Researcher: A lone tryptophan sits in a loop at this site, among other aromatics and several basic side chains. The target is a pyridoxamine 5'-phosphate oxidase family protein from Paenibacillus, possibly just one domain of it: MTETTTVLSDSLLNQLKKDPFALLHTADAKDGSPTSDAISWIWPDSNERLRFGLDARSRLIANLKEKPEVCVTLFAPGTVQSLYGHVSCVTESLEAVPFQIACYEMKIESIKDAMFHGGRLCVIPEFEITYDKRAADKLDGQVFAAIRKA

The starting design is a 78-residue minibinder: RKKLSREEREDLQEDVQAQFAFRLHFYLEQNGISFFDLDPDDPKVREILKKVVEELSEEFDPEFISTAQERVFFKRFR

Co-folded model of the target and the binder:
Amino acid sequence: MTETTTVLSDSLLNQLKKDPFALLHTADAKDGSPTSDAISWIWPDSNERLRFGLDARSRLIANLKEKPEVCVTLFAPGTVQSLYGHVSCVTESLEAVPFQIACYEMKIESIKDAMFHGGRLCVIPEFEITYDKRAADKLDGQVFAAIRKA
Amino acid sequence: RKKLSREEREDLQEDVQAQFAFRLHFYLEQNGISFFDLDPDDPKVREILKKVVEELSEEFDPEFISTAQERVFFKRFR
Repeated sequence: MTETTTVLSDSLLNQLKKDPFALLHTADAKDGSPTSDAISWIWPDSNERLRFGLDARSRLIANLKEKPEVCVTLFAPGTVQSLYGHVSCVTESLEAVPFQIACYEMKIESIKDAMFHGGRLCVIPEFEITYDKRAADKLDGQVFAAIRKA
Repeated sequence: RKKLSREEREDLQEDVQAQFAFRLHFYLEQNGISFFDLDPDDPKVREILKKVVEELSEEFDPEFISTAQERVFFKRFR
């Protein structure tokens, strides 16, 4: 029986809702190698559950089906947080989105401060869109609305 | 029969750009090509662009696809 359930702080919850960005770490479906992918369709359904919107063509789908244990890295002021848990499929096809996007849910089983001793994260990574911002905002709105309803 | 309003055309253009970007990145990844250090003159990249255009042409008018290709791909190389 797991004796520890770790929940996201309000600060991490709010940051993730405002500026969704994380690294998702999975095992490669073919050879089990650790893999890392940046994701932005991440939503904290509660302080102990995360939902991910994933393009149905993504290699992440195969990875998650093969091995559901994952790690999520969050970057926050002063710290790097590693979230550990397992995922399950909420749906293979979100409604009201322009192409097939799956939704997976992670139950957070532990959270570790991954910042090395003697260091503080002074800058949180930012990204910009490689296509039109208006188009990206529309797609993101559709995906997050769909994730919340799923 | 109705024509698209300005707002409807903008919405359609946004959908085409998103689909272009996601198809493009899918085929680049499938071929081991990074979007951020690719050579736009690489024959494989050009082949991928052509494939994306061909797929979208089944659903969308050429003007939307041409604009999407410019905004999603070629704009970064001017």

Modeller: Every structure and binding outcome here comes from a prediction model, and none is measured. The binder's first helix supplies most of the contacts, meeting the target's W41, F99 and Y131 and the helix bearing R134, A135, K138 and L139. Each round alters the binder and is compared with the reference, the best design so far.

Researcher: What does A18M do, in the first helix?

Modeller: The modelled interface deteriorates. Alanine only grazes the target's Y131 and L139, and with methionine the binder has no reliable placement. The gap may be too shallow for a long side chain.

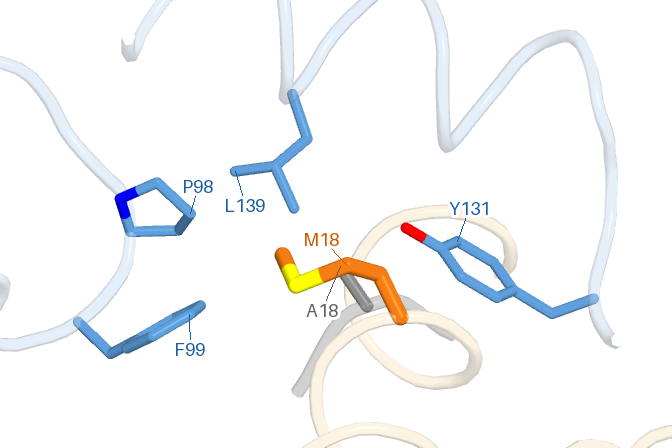
A18M beside target P98, F99, Y131 and L139, with the old side chain gray, the new one orange and target residues blue. These views use one predicted model apiece and draw its polar contacts as dashes; the text follows the consensus of the predictions, so the two can differ.

Researcher: And next door, Q19I?

Modeller: The modelled interface improves greatly, and this becomes the reference. Glutamine skims the target's P98 and F99, whereas isoleucine rests against both. A branched hydrocarbon plausibly suits those nonpolar rings better than an amide does. Elsewhere, binder R23 settles against target R57, binder E29 nears the like-charged target D37, and binder F36 leaves target T130.

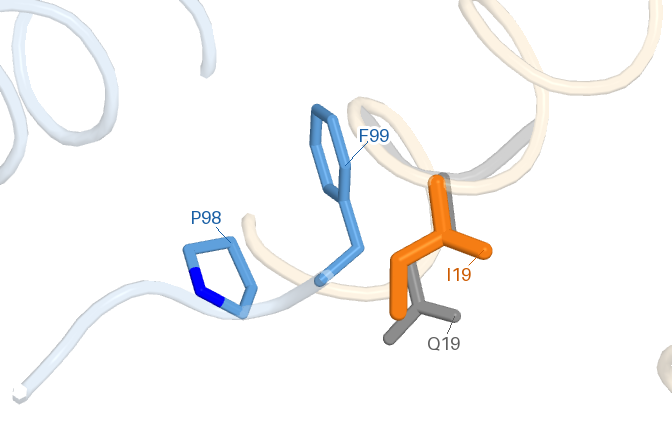
Q19I with the target's P98 and F99.

Researcher: How does D15H fare, a turn back along the helix?

Modeller: It brings a large deterioration in the modelled interface. Aspartate lies against target P98 and forms a salt bridge with target K138, while the histidine variant has no dependable pose. Histidine is bulkier and lacks the negative charge, so losing that pairing is a likely cause.

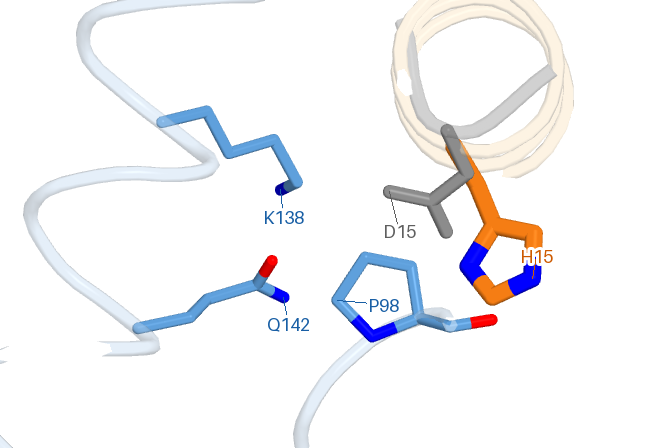
D15H near target P98, K138 and Q142.

Researcher: What about reversing the neighbouring charge with E14R?

Modeller: The modelled interface is essentially unchanged, so the reference stays. Glutamate's salt bridge to target R134 gives way to two positive charges close together, yet arginine still lies along the target's R134, A135 and K138. I infer that covering this surface matters more than charge here.

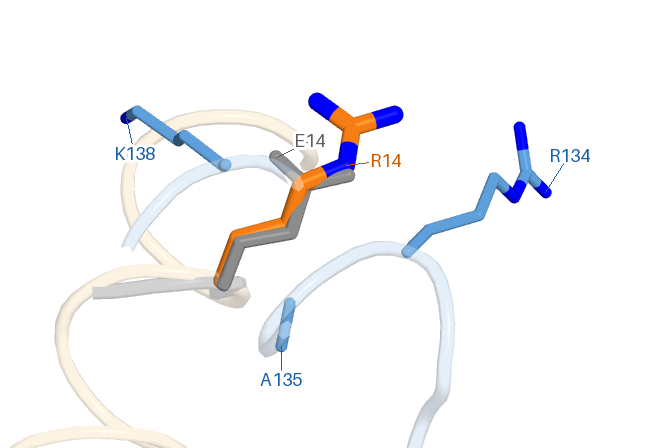
E14R alongside target R134, A135 and K138.

Researcher: What comes of A18L/F26D/E55Y/R71Y, spread over three helices?

Modeller: The modelled interface deteriorates sharply, and no trustworthy pose emerges. In the reference, binder A18 meets target L139, F26 leans on target R57, R71 brushes target T130, Y131 and D132, and E55 has no lasting partner. Crowding at 18 would fit the methionine result, but no single swap can be blamed.

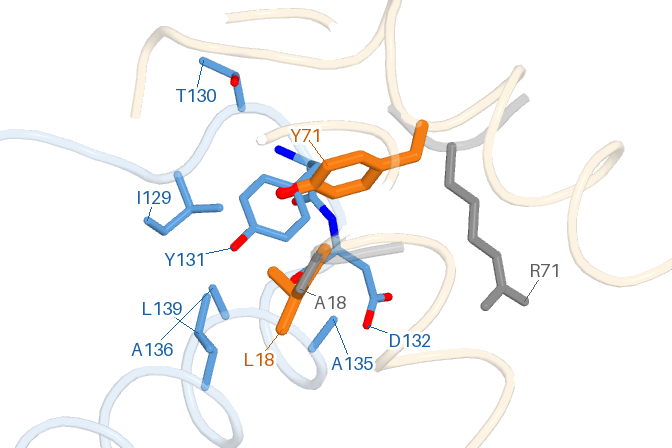
A18L and R71Y overlaid on the reference pose, with target I129, T130, Y131, D132, A135, A136 and L139.

Researcher: Back in the first helix, what happens with F22M?

Modeller: The modelled interface deteriorates by a wide margin. Phenylalanine nestles among the target's W41, D55, F99 and L139. Methionine keeps F99 and reaches Y131 but loses the others. A broad, rigid ring seems to fill this largely hydrophobic space in a way that a flexible chain cannot.

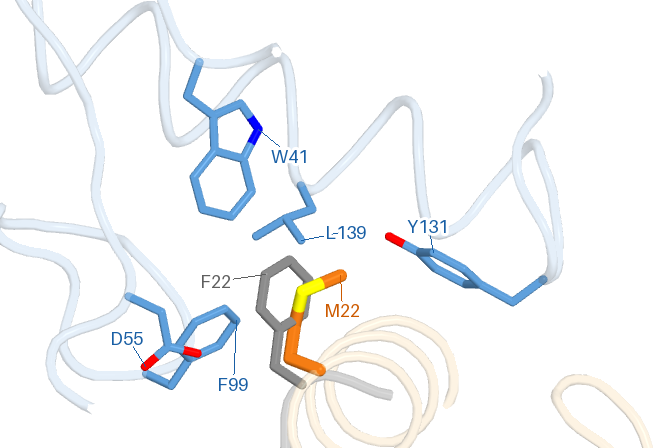
F22M among target W41, D55, F99, Y131 and L139.

Researcher: And Q17R, on the same helix?

Modeller: A steep deterioration of the modelled interface follows. Glutamine sits against target D132, so arginine might seem a natural partner, but the binder no longer finds a convincing position. Perhaps a long, charged group is hard to accommodate there, though the contacts cannot confirm it.

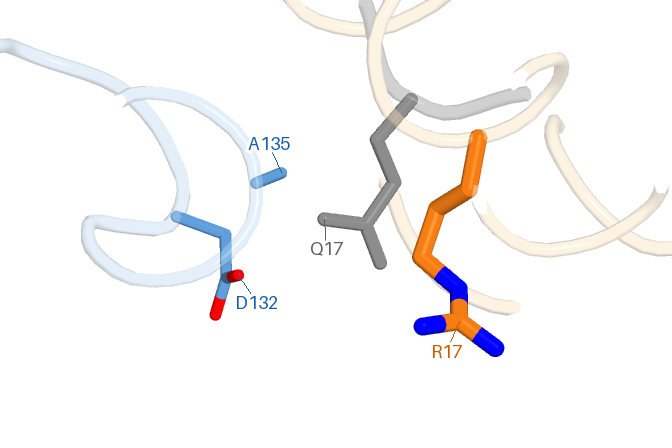
Q17R next to target D132 and A135.

Researcher: How does E10W/D11E/Y27D/E29K turn out, all within the first helix?

Modeller: Together they make the modelled interface deteriorate. Binder W10 makes fuller contact with target R134, and E11 preserves a backbone hydrogen bond to target K138. However, D27 gives up a light touch on target R57, and K29 loses the salt bridge to target R59, merely skirting target D37. Those losses may outweigh the gains, but their effects cannot be separated.

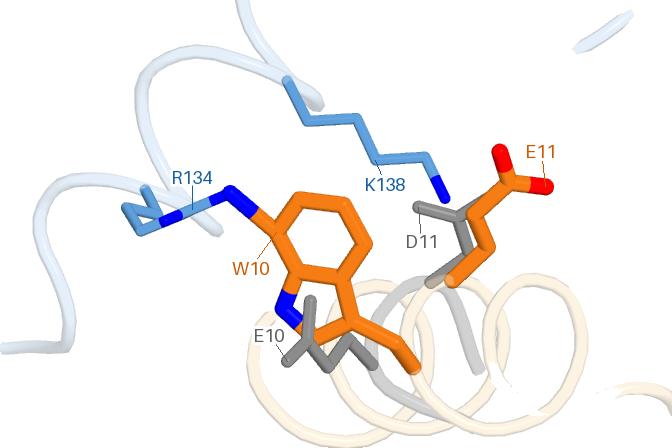
D11E and E10W with target R134 and K138.

Researcher: What does the charge reversal R23E give on its own?

Modeller: The modelled interface deteriorates. Arginine lies against target R57 despite their like charges, and glutamate turns that into a salt bridge. Binder E14 also gains one with target K138, but binder I19 slips off target F99. The new charge pairs may not repay the lost hydrophobic contact.

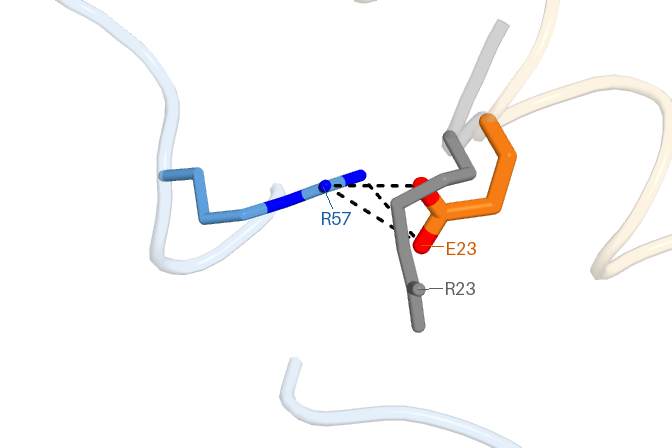
R23E and the target's R57.

Researcher: Over in the second helix, what about E55T?

Modeller: Here the modelled interface deteriorates. Neither residue holds a contact with the target, although binder R23 stops resting on target R57. Threonine is less suited to helices, so an indirect effect is possible, but the contacts leave the cause open.

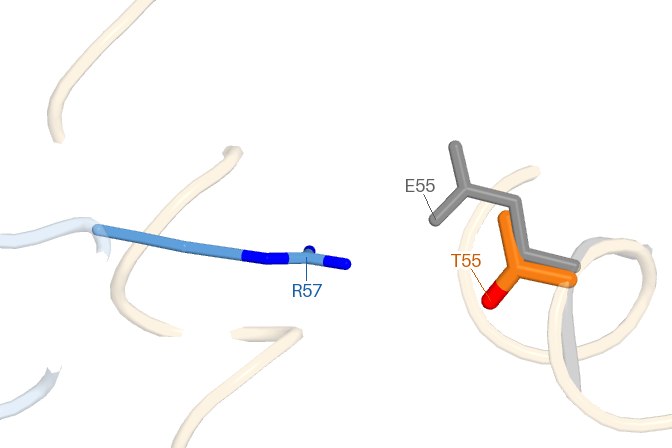
E55T, with target R57 shown.

Researcher: How does I19L compare, exchanging one isomer for another?

Modeller: With leucine, the modelled interface deteriorates. It keeps target F99 but loses target P98. Isoleucine branches closer to the backbone, which probably lets it meet the proline, so shape appears to count as well as hydrophobicity.

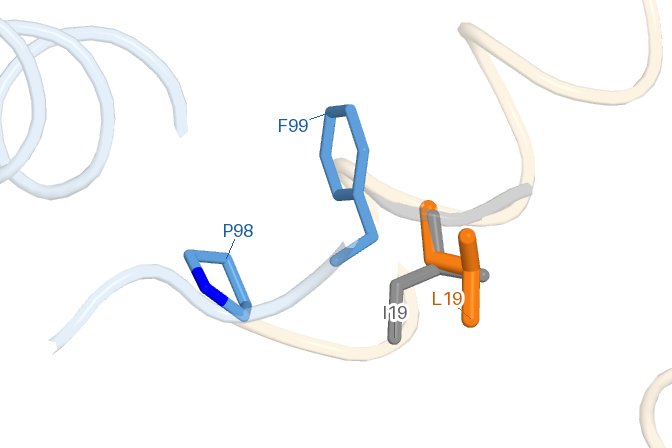
I19L beside target P98 and F99.

Researcher: And adding a hydroxyl with F26Y?

Modeller: The modelled interface holds about level, and the reference keeps phenylalanine. Both rings lie against target R57. An aromatic face is a good partner for arginine's flat, charged end, and the hydroxyl apparently adds little.

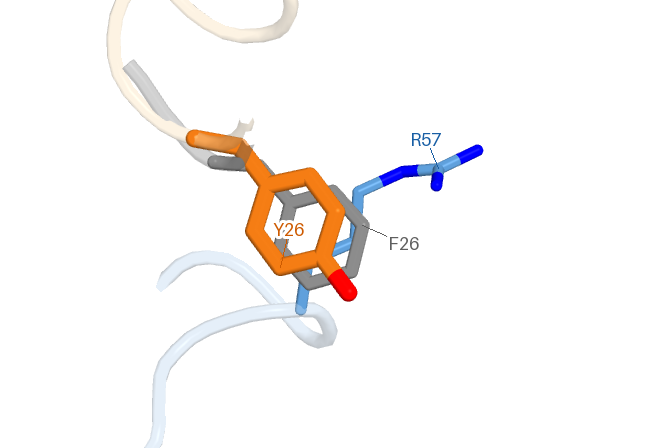
F26Y against the target's R57.

Researcher: What is the result of E10D/D11W/R23Q/F35M, which extends into a binder loop?

Modeller: The modelled interface deteriorates heavily. Binder D10 loses a faint contact with target R134, and Q23 only glances off target R57. W11 keeps the backbone hydrogen bond and lies against target K138, while M35 remains marginal at target T130. Removing an acid near the lysine could contribute, but nothing isolates that swap.

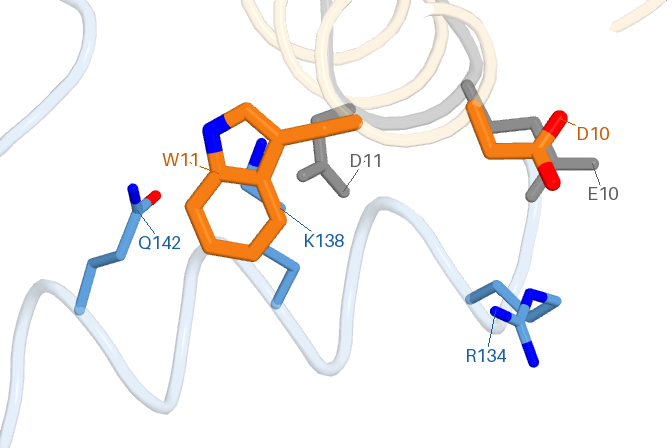
D11W and E10D near target R134, K138 and Q142.

Researcher: Returning to position 17, what does Q17I do?

Modeller: It improves the modelled interface and is carried into the reference. Where glutamine meets only target D132, isoleucine also reaches the target's Y131 and A135, and binder R71 gains a salt bridge to D132. Taken with the arginine result, this suggests that the spot prefers a compact, nonpolar side chain.

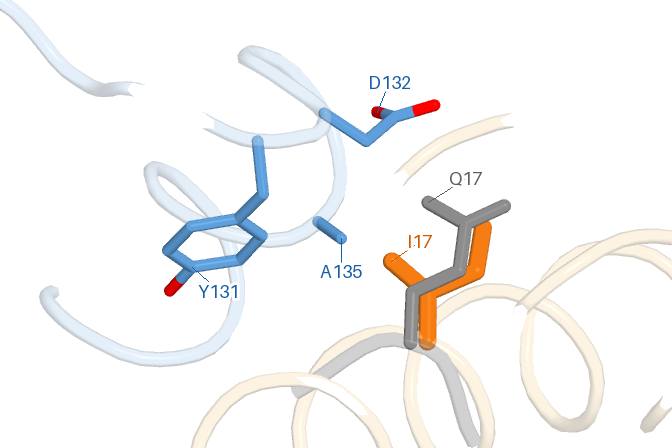
Q17I with target Y131, D132 and A135.

Researcher: What about R6P/E14L/V52R/V72T, scattered along the binder?

Modeller: The modelled interface improves, and all four swaps join the reference. Binder L14 gives up the salt bridge to target R134 but lies along R134, A135 and K138, consistent with charge being dispensable there. T72 touches target Y131 as valine does, and positions 6 and 52 stay clear of the target.

Elsewhere, binder E10 meets target R134, binder F22 adds target Y131, and binder R71 forms a backbone-to-backbone hydrogen bond with target D132, though binder I19 loses target F99. The credit belongs to the set as a whole.

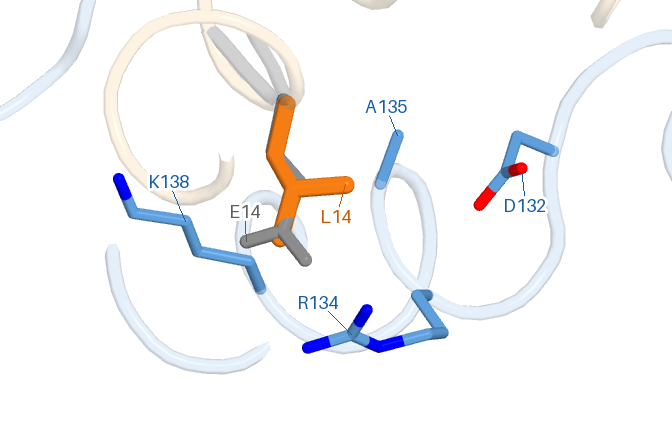
E14L beside target D132, R134, A135 and K138.

Researcher: And L24E, in the first helix?

Modeller: The modelled interface deteriorates severely. Neither side chain engages the target, yet binder I17 loses target Y131, binder E29 loses its bridge to target R59, and binder F35 leaves target T130. Leucine may support the binder's own fold, which a charge could disturb.

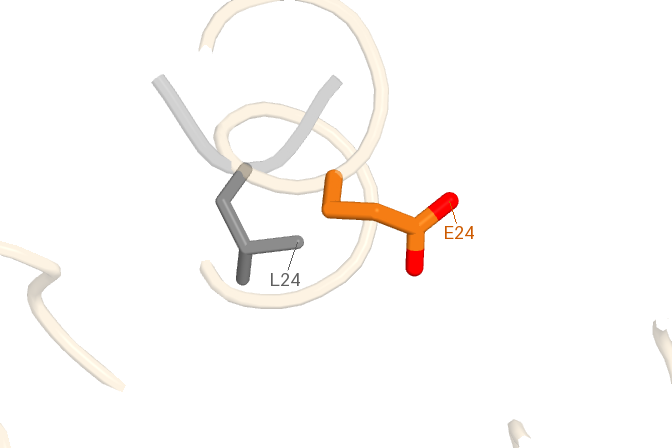
L24E, with no target residue near enough to be drawn.

Researcher: Which design comes out best overall?

Modeller: The one carrying R6P/E14L/Q17I/Q19I/V52R/V72T. Its modelled interface is greatly improved over the start and is predicted with confidence: RKKLSPEEREDLQLDVIAIFAFRLHFYLEQNGISFFDLDPDDPKVREILKKRVEELSEEFDPEFISTAQERTFFKRFR

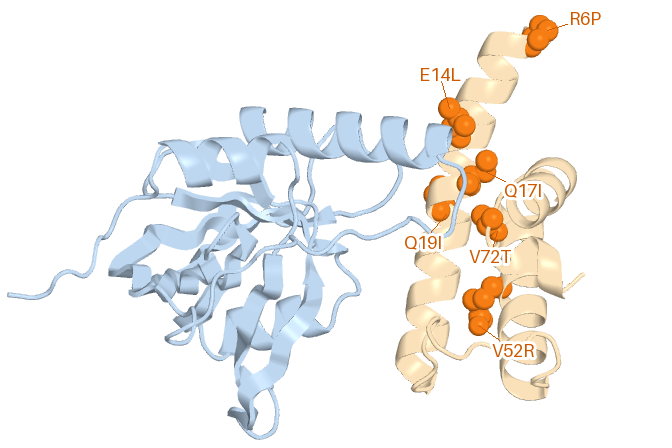
The whole final complex, with the target pale blue, the binder pale orange and side chains that differ from the start as orange spheres.

Researcher: So what does this target want from a binder?

Modeller: The predictions favor a closely fitted hydrophobic face on the first helix. That means phenylalanine at 22 against target W41, F99, Y131 and L139, isoleucine at 19 against target P98, isoleucine at 17 against target Y131, D132 and A135, and a small alanine at 18.

Around that face, they favor aspartate at 15 for target K138 and accept either phenylalanine or tyrosine at 26 for target R57. Position 14 tolerates different charges while covering the target's helix. The best design also pairs binder E10, D11, E29 and R71 with target R134, K138, R59 and D132 respectively, and binder R71 and F73 bond backbone to backbone with target D132 and T130, though none of these is tested alone.

They disfavor extra bulk at 18, arginine at 17, and losing the ring at 22 or the acid at 15. They also warn against assuming that a new salt bridge helps, as at 23, or that binder residues without target contacts, such as L24 and E55, are free to change.